Engineer: The target is a bacterial plasmid stabilization protein: MNSSENSTYKVQLLAQPRSYLKRVDRATQKRIATAIEAISANPVSGPNIKPLRGFTQKYRYRVGDIRIIYNVKIEERLIIIEVIGPRGDVYKK

The starting antibody Fv, numbered sequentially along each chain, is: VH: QVQLQQSGPRLVRPSQTLSLTCAISGDSISTGRLSGSWIRQSPSRGLEWLGRTYYRGRQFNDYAVSVKSRITVNPDTSRNQFTLQLNSVTPEDTALYYCARERSLGGIPLFGAFEYWGQGTLVTVSS VL: QSALTQPASVSGSPGQSITISCTGTSSDFGDDAFVNWYQQHPDKAPKVLLYEYSDRASGVSSRFSGSKSGNTASLTISGLQAEDQADYHCSSGGATTETVFGGGTKLTVL

Predicted complex (target, then binder):
Amino acid sequence: MNSSENSTYKVQLLAQPRSYLKRVDRATQKRIATAIEAISANPVSGPNIKPLRGFTQKYRYRVGDIRIIYNVKIEERLIIIEVIGPRGDVYKK
Amino acid sequence: QVQLQQSGPRLVRPSQTLSLTCAISGDSISTGRLSGSWIRQSPSRGLEWLGRTYYRGRQFNDYAVSVKSRITVNPDTSRNQFTLQLNSVTPEDTALYYCARERSLGGIPLFGAFEYWGQGTLVTVSS
Amino acid sequence: QSALTQPASVSGSPGQSITISCTGTSSDFGDDAFVNWYQQHPDKAPKVLLYEYSDRASGVSSRFSGSKSGNTASLTISGLQAEDQADYHCSSGGATTETVFGGGTKLTVL
């Protein structure tokens, strides 16, 4: 009956998120870490979550002016953090 | 500054359970957020990652496919330790066993990046 | 489980530069995977040298550098010194929760 134990996802970080976390201060690292904990608990819905247009498994989480772009692999219960950065930067290819 | 100290038996009979303990000391370690891995080394297989425990909102365990049916990694947050249990051992499990801790950024572990290592424990599986 | 391929041994003279390769599959070297390098002296635990192909760990000499090209990571040791004689290992992790290691390379300083 308690779904929280079964809803928590494992998280992995790609290269860009690791580089971004190395560049930002500790306060920003903690804000991002808290956001990632929230994503791992409920990755597909919430006030800060929007699905990305054109993708079935990608979402955006907002943290103030920062955006976290991630892929949700539901069967593996795995979240891949693909991009972290200011909103103007994270959507560029 | 962070130190990993291993303990456990060095001789184990075939079919028994291999058990090792890794104690973490040094730095300011957050209570209830224990992380660590077990890695073994043998001449025939080289270095081989076996499994880990880590905290991300809750405690997770990951195991290598090759040993997944026989392995358990148990965190003991009250003693700041974690254990390896490998069931049904054979002579092929004879190896130098290390505990290790992966690097983290803002509390987020970076899998495969082993920053701190224990001293190693040579375990012989023989009758 | 598959291992990364390293040469079994390499050798060099003091002052020379040497390079140790670590080759794997496309999944071992994808955008979501990272190669790390370790030095291991006899009877001692491995010590991390480089994170994520090229980022030196704290206290590691700038004589150690790393690169990636395709499915091959490379560790370069410049200005070779006698104390560099050791085993060198690579690992790949991050794409999944599982980590694989290379077979190791014995470096002999002549």
């Amino acid at each position: 009956m308690n779904s929280s134990e079964n809803s928590t996802y494992k998280v992995q970080l790609l290269a860009q998120p690791r580089s971004y976390l190395k560049r930002v201060d500790r306060a920003t690292q903690k804000r991002i870490a808290t956001a990632i904990e929230a994503i791992s608990a409920n990755p597909v819905s919430g006030p800060n979550i929007k699905p990305l247009r054109g993708f079935t498994q990608k979402y955006r989480y907002r943290v103030g002016d920062i955006r976290i772009i991630y892929n949700v692999k539901i069967e593996e219960r795995l979240i891949i953090i693909e991009v972290i950065g200011p909103r103007g930067d994270v959507y560029k290819k | 500054q962070v130190q990993l100290q291993q303990s456990g038996p060095r001789l184990v009979r075939p079919s028994q359970t291999l058990s090792l303990t890794c104690a973490i000391s040094g730095d300011s370690i957050s209570t209830g957020r224990l992380s660590g891995s077990w890695i073994r080394q043998s001449p025939s297989r080289g270095l081989e990652w076996l499994g880990r425990t880590y905290y991300r909102g809750r405690q997770f365990n990951d195991y290598a496919v090759s040993v997944k049916s026989r392995i358990t990694v148990n965190p003991d947050t009250s003693r700041n330790q974690f254990t390896l249990q490998l069931n049904s051992v054979t002579p092929e499990d004879t190896a130098l066993y290390y505990c290790a801790r992966e690097r983290s950024l803002g509390g987020i572990p970076l899998f495969g990046a082993f920053e701190y290592w224990g001293q190693g424990t040579l375990v012989t599986v023989s009758s | 489980q598959s291992a990364l391929t390293q040469p079994a041994s390499v050798s060099g003279s003091p002052g020379q530069s040497i390079t140790i390769s670590c080759t794997g599959t496309s999944s071992d070297f994808g955008d979501d995977a990272f190669v790390n390098w370790y030095q291991q002296h006899p009877d001692k635990a491995p010590k991390v040298l480089l994170y994520e192909y090229s980022d030196r760990a704290s206290g590691v000499s700038s004589r150690f550098s790393g690169s990636k090209s395709g499915n091959t990571a490379s560790l370069t040791i410049s200005g070779l010194q006698a104390e560099d004689q050791a085993d060198y290992h690579c690992s790949s992790g991050g794409a999944t929760t599982e980590t694989v290691f290379g077979g190791g390379t014995k470096l002999t300083v002549l």

Analyst: Every structure and effect on binding here comes from computational prediction, not measurement.

Engineer: What does H:R103Y do in the heavy chain's CDR-H3?

Analyst: It ranks about level with the start, which remains the running best. H:Arg103 sits near the target's Lys22, another positive charge. Tyrosine removes that pairing but finds no lasting partner, and some packing elsewhere is lost, so the effects may cancel.

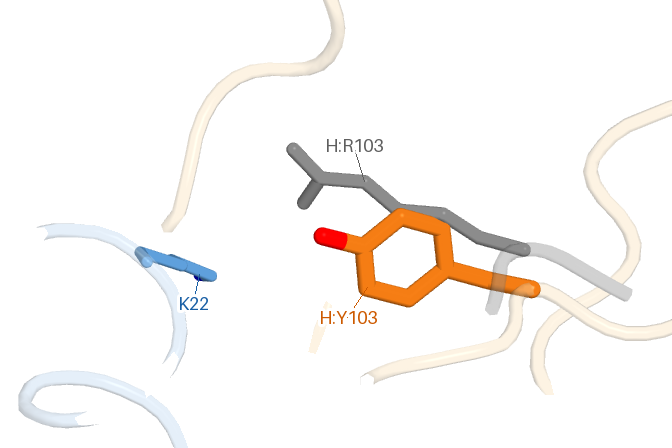
H:R103Y near Lys22, with the old side chain gray, the new one orange and target residues blue. Only one of the repeated predictions is pictured each time, with dashes for its possible hydrogen bonds; the text follows the consensus of the predictions, so the two can differ.

Engineer: With target residues left unprefixed from here on, how about H:F111Y in the same loop?

Analyst: It is predicted to be harmless, without enough benefit to keep. The phenylalanine grazes Val11 and Arg18. Tyrosine hydrogen-bonds to the Val11 backbone and rests against Gln12, but the light chain's L:Phe34 loses Leu14 and Ala15, perhaps offsetting this.

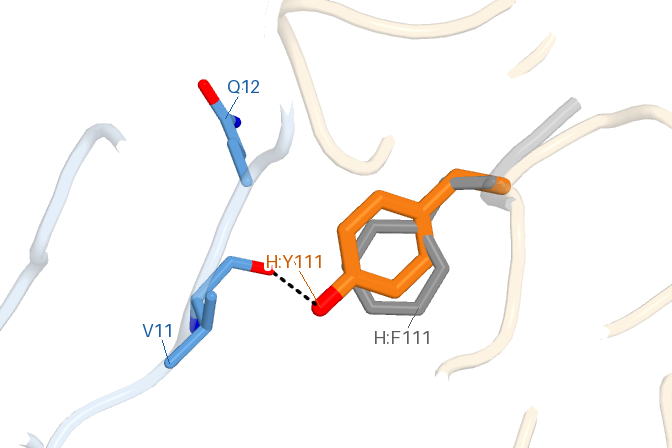
H:F111Y beside Val11 and Gln12.

Engineer: And H:R58F in CDR-H2?

Analyst: That ranks lower. The arginine lies against Thr8, but the variant cannot be placed reliably on the target, so contacts don't explain the drop.

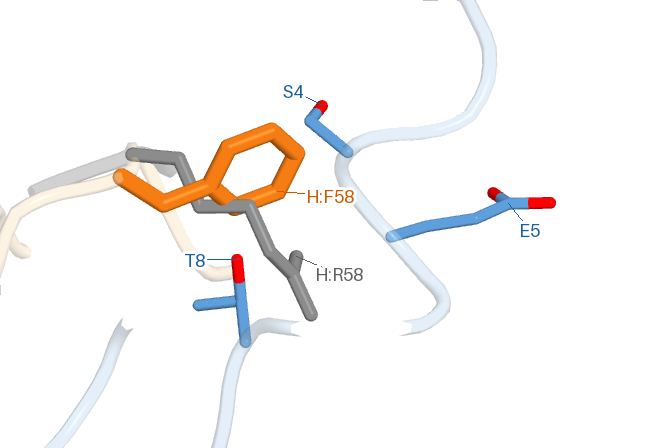
H:R58F with Ser4, Glu5 and Thr8.

Engineer: What about H:R58V?

Analyst: The calculation is indifferent, and arginine stays. Valine also rests on Thr8, suggesting that this contact needs no positive charge.

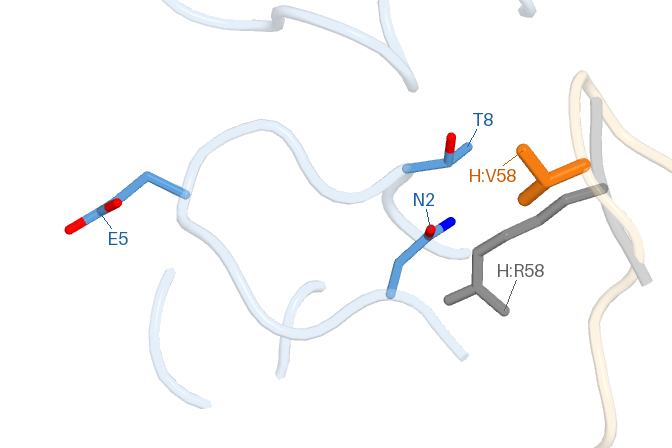
H:R58V with Asn2, Glu5 and Thr8.

Engineer: Suppose H:R33S, H:R56F and L:T96V come together.

Analyst: They outperform the start by a wide margin in silico and become the running best. In CDR-H2, H:Arg56 lay against Glu37, while phenylalanine also reaches the hydrophobic Val11 and Ile36. In CDR-H1, H:Ser33 gives up a faint contact with Glu37. In CDR-L3, L:Val96 loses threonine's backbone hydrogen bond to Gln12, and neighboring L:Ala95 settles against that residue. This step alone cannot apportion the credit.

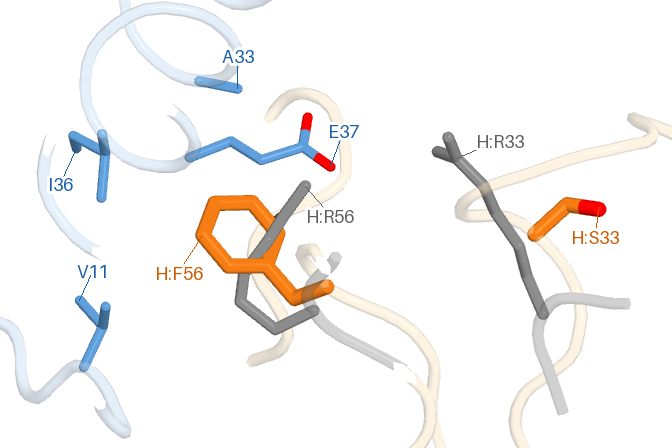
H:R56F and H:R33S with Val11, Ala33, Ile36 and Glu37.

Engineer: What happens on reverting one of them, H:F56R?

Analyst: The rank hardly moves, and phenylalanine is retained. Arginine only skims Thr8, Ile36 and Glu37, but H:Ile108 now covers Val11 and Ile36, possibly compensating. The previous gain therefore doesn't seem to depend on the aromatic ring.

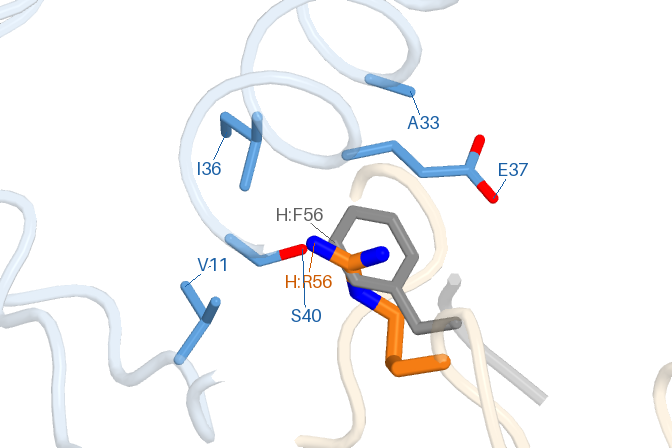
H:F56R with Val11, Ile36 and Glu37.

Engineer: How do H:Y55H, H:G106Y and L:E52I fare?

Analyst: They are strongly disfavored by the calculation. Beforehand, H:Tyr55 brushes Glu37, H:Gly106 makes a backbone hydrogen bond to Gln29, and L:Glu52 in CDR-L2 forms salt bridges with Arg18 and Lys22. Losing that acid or crowding the glycine site could be responsible, but no dependable pose emerges to check.

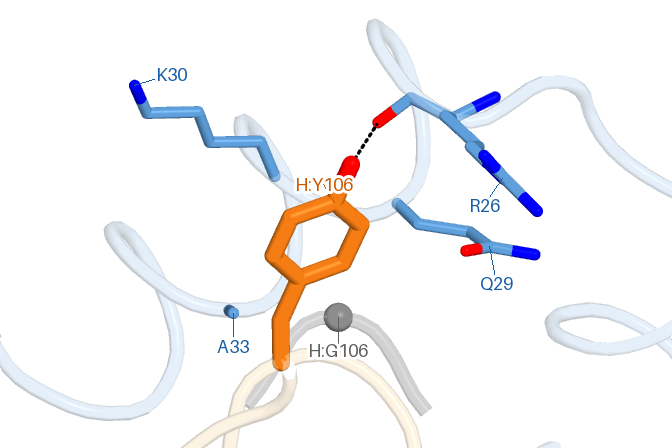
H:G106Y with Arg26, Gln29, Lys30 and Ala33.

Engineer: And H:R103H, H:L105D and L:F34K?

Analyst: That set ranks far lower, and the antibody sits differently. H:Leu105 lay across Arg18, Leu21 and Lys22, whereas aspartate pairs with Arg26. L:Lys34 in CDR-L1 loses the ring's contact with Arg18, and H:His103 has no steady partner. Charges probably suit these nonpolar contacts poorly, though no mutation is isolated.

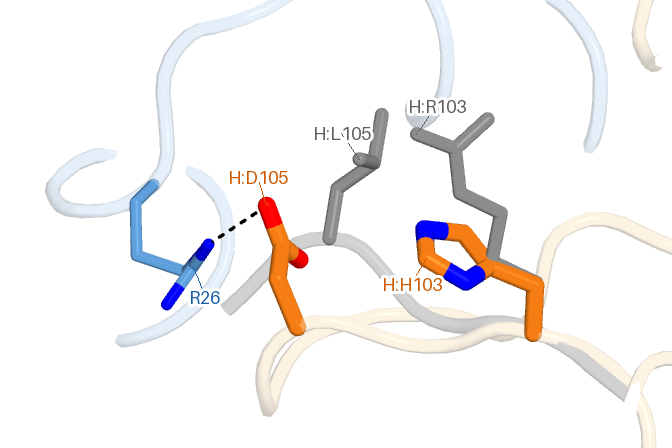
H:L105D and H:R103H near Arg26, with the old binder laid onto the new pose.

Engineer: What about H:L105S, H:L110K and L:E52T?

Analyst: They are expected to hurt badly. All three original residues meet Arg18, the leucines by packing and the glutamate by charge. The variant's placement is uncertain, but trading these for small polar groups and a positive lysine plausibly undermines that site.

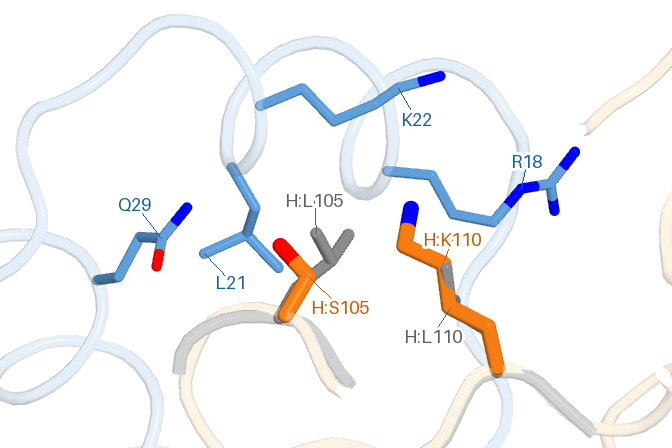
H:L105S and H:L110K laid onto the earlier pose, with Arg18, Leu21, Lys22 and Gln29.

Engineer: Take H:Y55F, H:I108P and L:D55L.

Analyst: The combination underperforms severely in silico, in a different pose. H:Ile108 nestled against Leu13 and Ala33, while proline merely grazes Gln29. L:Leu55 loses the salt bridge to Lys22, and H:Phe55 the light touch on Glu37. Proline may also reshape CDR-H3, but the causes can't be separated.

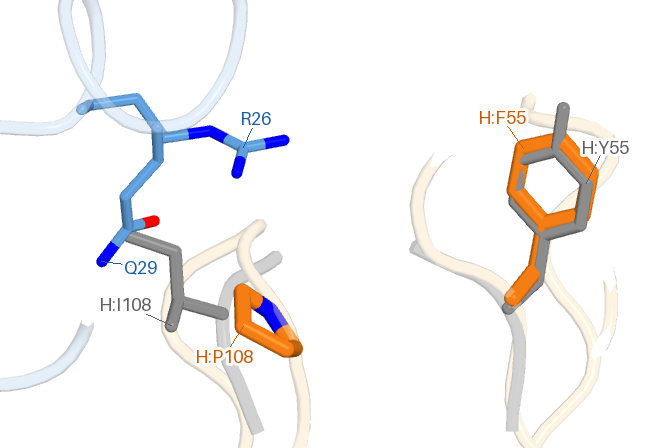
H:I108P and H:Y55F with Arg26 and Gln29, the old binder laid onto the new pose.

Engineer: What does the reversion H:S33R do?

Analyst: It ranks higher and becomes the running best. Serine had no stable contact, whereas arginine forms a salt bridge with Glu37, presumably thanks to its reach and charge. At the start it only brushed Glu37, so the surrounding residues seem to matter.

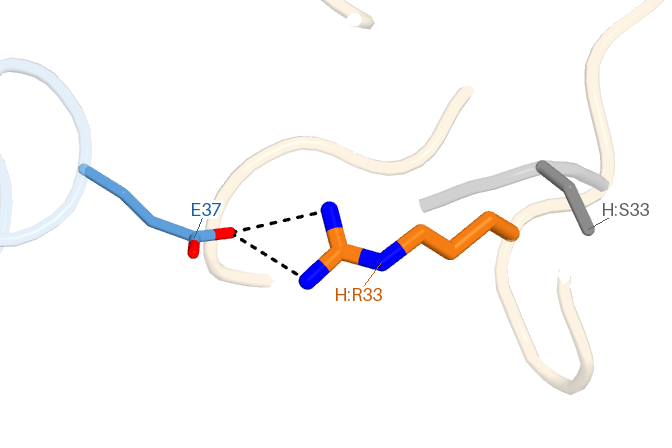
H:S33R beside Glu37.

Engineer: From there, what of H:Y54D, H:G106N and L:V96L?

Analyst: They are predicted to be very harmful. The pose shifts: H:Asp54 pairs with Arg18, H:Asn106 meets Val11 instead of Gln29, and L:Leu96 leaves Leu78 for Arg18 and Leu21. These new contacts apparently cannot replace the old arrangement, including the lost bridge from H:Arg33 to Glu37.

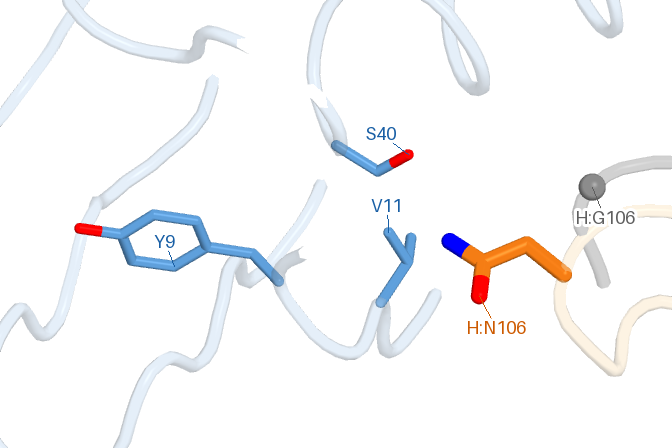
H:G106N with Tyr9, Val11 and Ser40, the old binder laid onto the new pose.

Engineer: And H:Y55E, H:R58Y and L:F34Y?

Analyst: They rank far lower, with no trustworthy pose. In the running best, H:Arg58 hydrogen-bonds to the Thr8 backbone and L:Phe34 leans on Ala15 and Arg18. Disturbing either might matter, as might putting H:Glu55 near the like-charged Glu37.

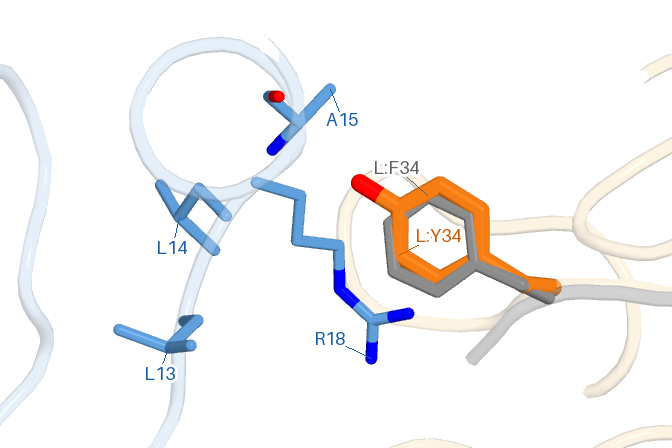
L:F34Y laid onto the earlier pose, with Leu13, Leu14, Ala15 and Arg18.

Engineer: How does H:G57K in CDR-H2 compare?

Analyst: It is disfavored by the calculation. Glycine makes a backbone hydrogen bond to Glu37. Lysine lies against that acid without forming a salt bridge, and H:Arg58 lets go of Thr8, suggesting that the added side chain disturbs the loop.

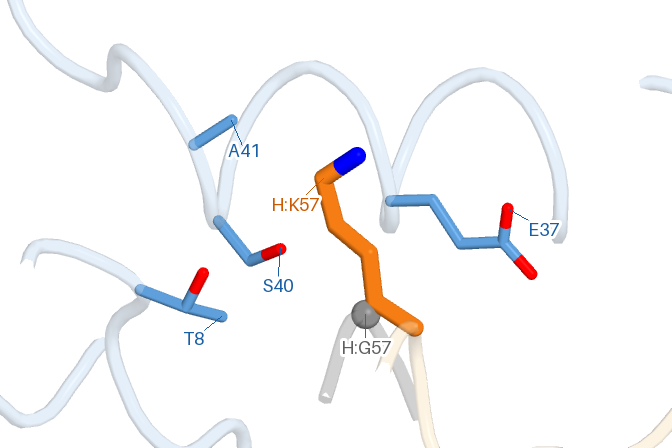
H:G57K with Thr8, Glu37, Ser40 and Ala41.

Engineer: What about L:E52Y?

Analyst: It underperforms in silico. Tyrosine rests on Lys22 but forfeits the salt bridges to both Arg18 and Lys22. Although H:Ile108 gains packing elsewhere, charge pairing appears to be worth more at this basic patch.

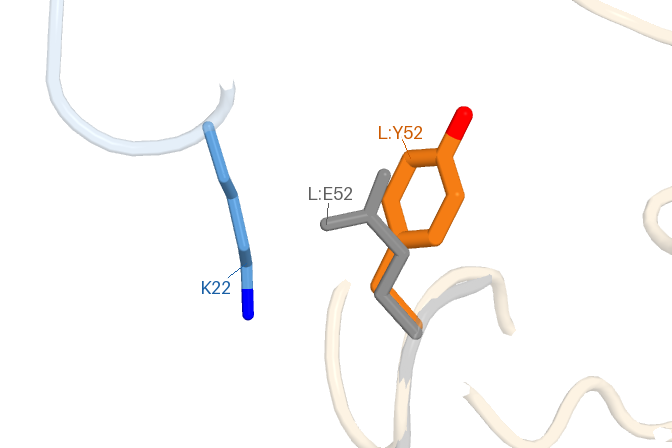
L:E52Y beside Lys22, with the old binder laid onto the new pose.

Engineer: And H:I108F?

Analyst: That is expected to hurt greatly. Phenylalanine keeps Leu13 but exchanges Ala33 for Val11, and light-chain contacts with Lys10, Gln12 and Leu78 are lost. The larger ring may alter how the whole antibody seats.

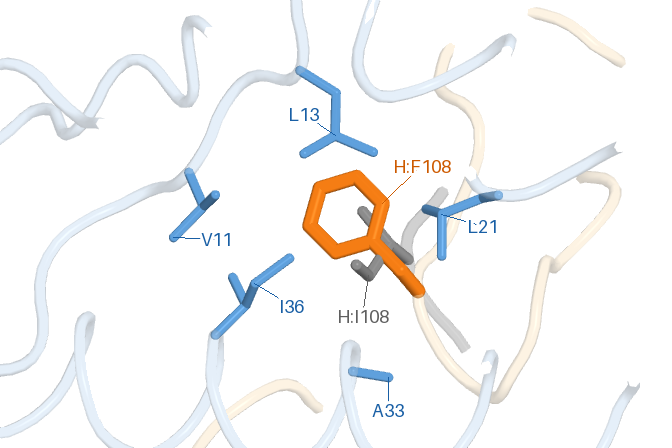
H:I108F with Val11, Leu13, Leu21, Ala33 and Ile36.

Engineer: How about H:L110Q?

Analyst: It ranks much lower. Leucine presses against Arg18, while glutamine only skims it and Leu13, and H:Ile108 loses Ala33. A nonpolar side chain probably fits better along the arginine's hydrocarbon stem.

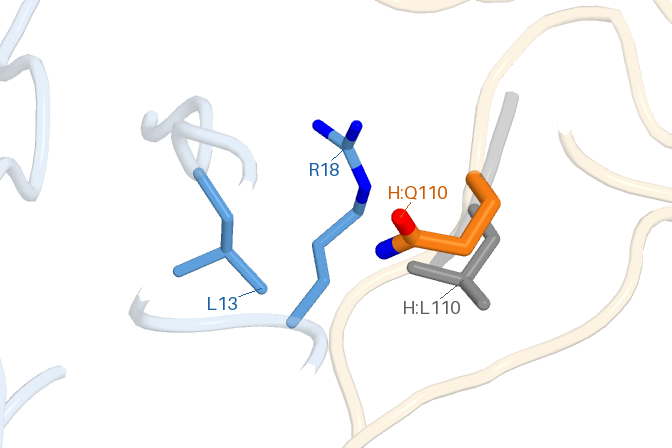
H:L110Q with Leu13 and Arg18.

Engineer: What do H:R58L, H:L105W and L:D32Q give?

Analyst: The calculation disfavors them heavily. The original residues contact Thr8, the helix around Leu21, and Gln12, respectively. Leucine cannot make a side-chain hydrogen bond and tryptophan may be too bulky, but without a reliable pose this is conjecture.

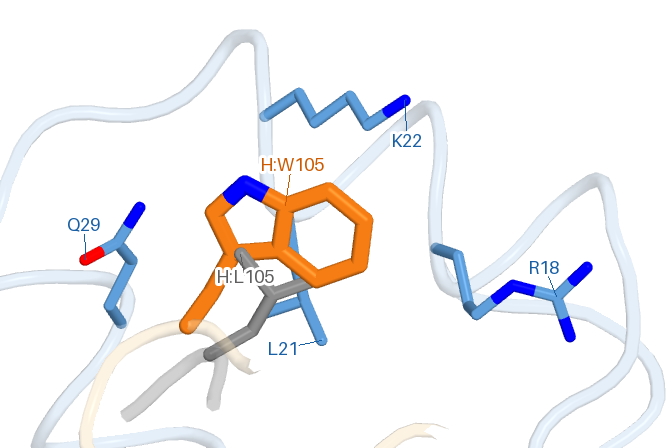
H:L105W with Arg18, Leu21, Lys22 and Gln29.

Engineer: Which design is best overall?

Analyst: The one from the H:S33R step: VH: QVQLQQSGPRLVRPSQTLSLTCAISGDSISTGRLSGSWIRQSPSRGLEWLGRTYYFGRQFNDYAVSVKSRITVNPDTSRNQFTLQLNSVTPEDTALYYCARERSLGGIPLFGAFEYWGQGTLVTVSS VL: QSALTQPASVSGSPGQSITISCTGTSSDFGDDAFVNWYQQHPDKAPKVLLYEYSDRASGVSSRFSGSKSGNTASLTISGLQAEDQADYHCSSGGAVTETVFGGGTKLTVL

It differs from the start by H:R56F and L:T96V and ranks far higher, with moderate confidence in its predicted interface. Since H:F56R changed little, L:T96V may be the larger contributor, but it never appears alone.

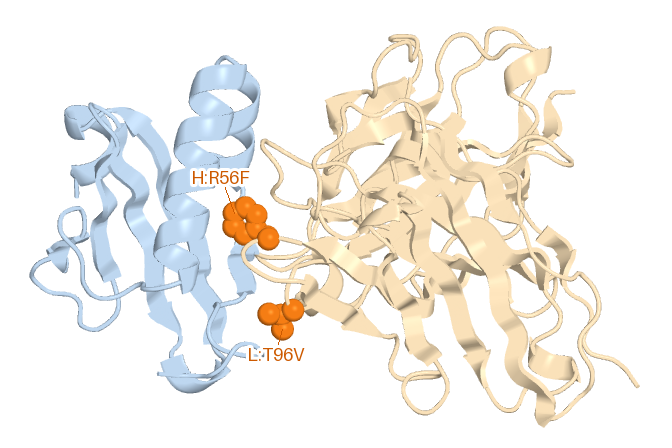
The final complex, with the target pale blue, the binder pale orange and side chains that differ from the start as orange spheres.

Engineer: So what does this target want from a binder?

Analyst: The predictions favor aliphatic CDR-H3 side chains: H:Leu105 and H:Leu110 against the Arg18 helix, and H:Ile108 on Leu13 and Ala33. L:Phe34, L:Val96 and H:Phe56 extend the packing, though the last can be arginine. Complementary charges surround these, with L:Glu52 and L:Asp55 at the Arg18 and Lys22 patch, H:Arg33 at Glu37, and the unvaried framework H:Asp62 at Lys10. H:Gly57 and H:Gly106 supply backbone hydrogen bonds.

They disfavor phenylalanine in place of H:Ile108 or H:Arg58, polar glutamine for H:Leu110, lysine for H:Gly57, and removing the charge of L:Glu52. Every combination that moves the antibody from its modelled pose also ranks far lower.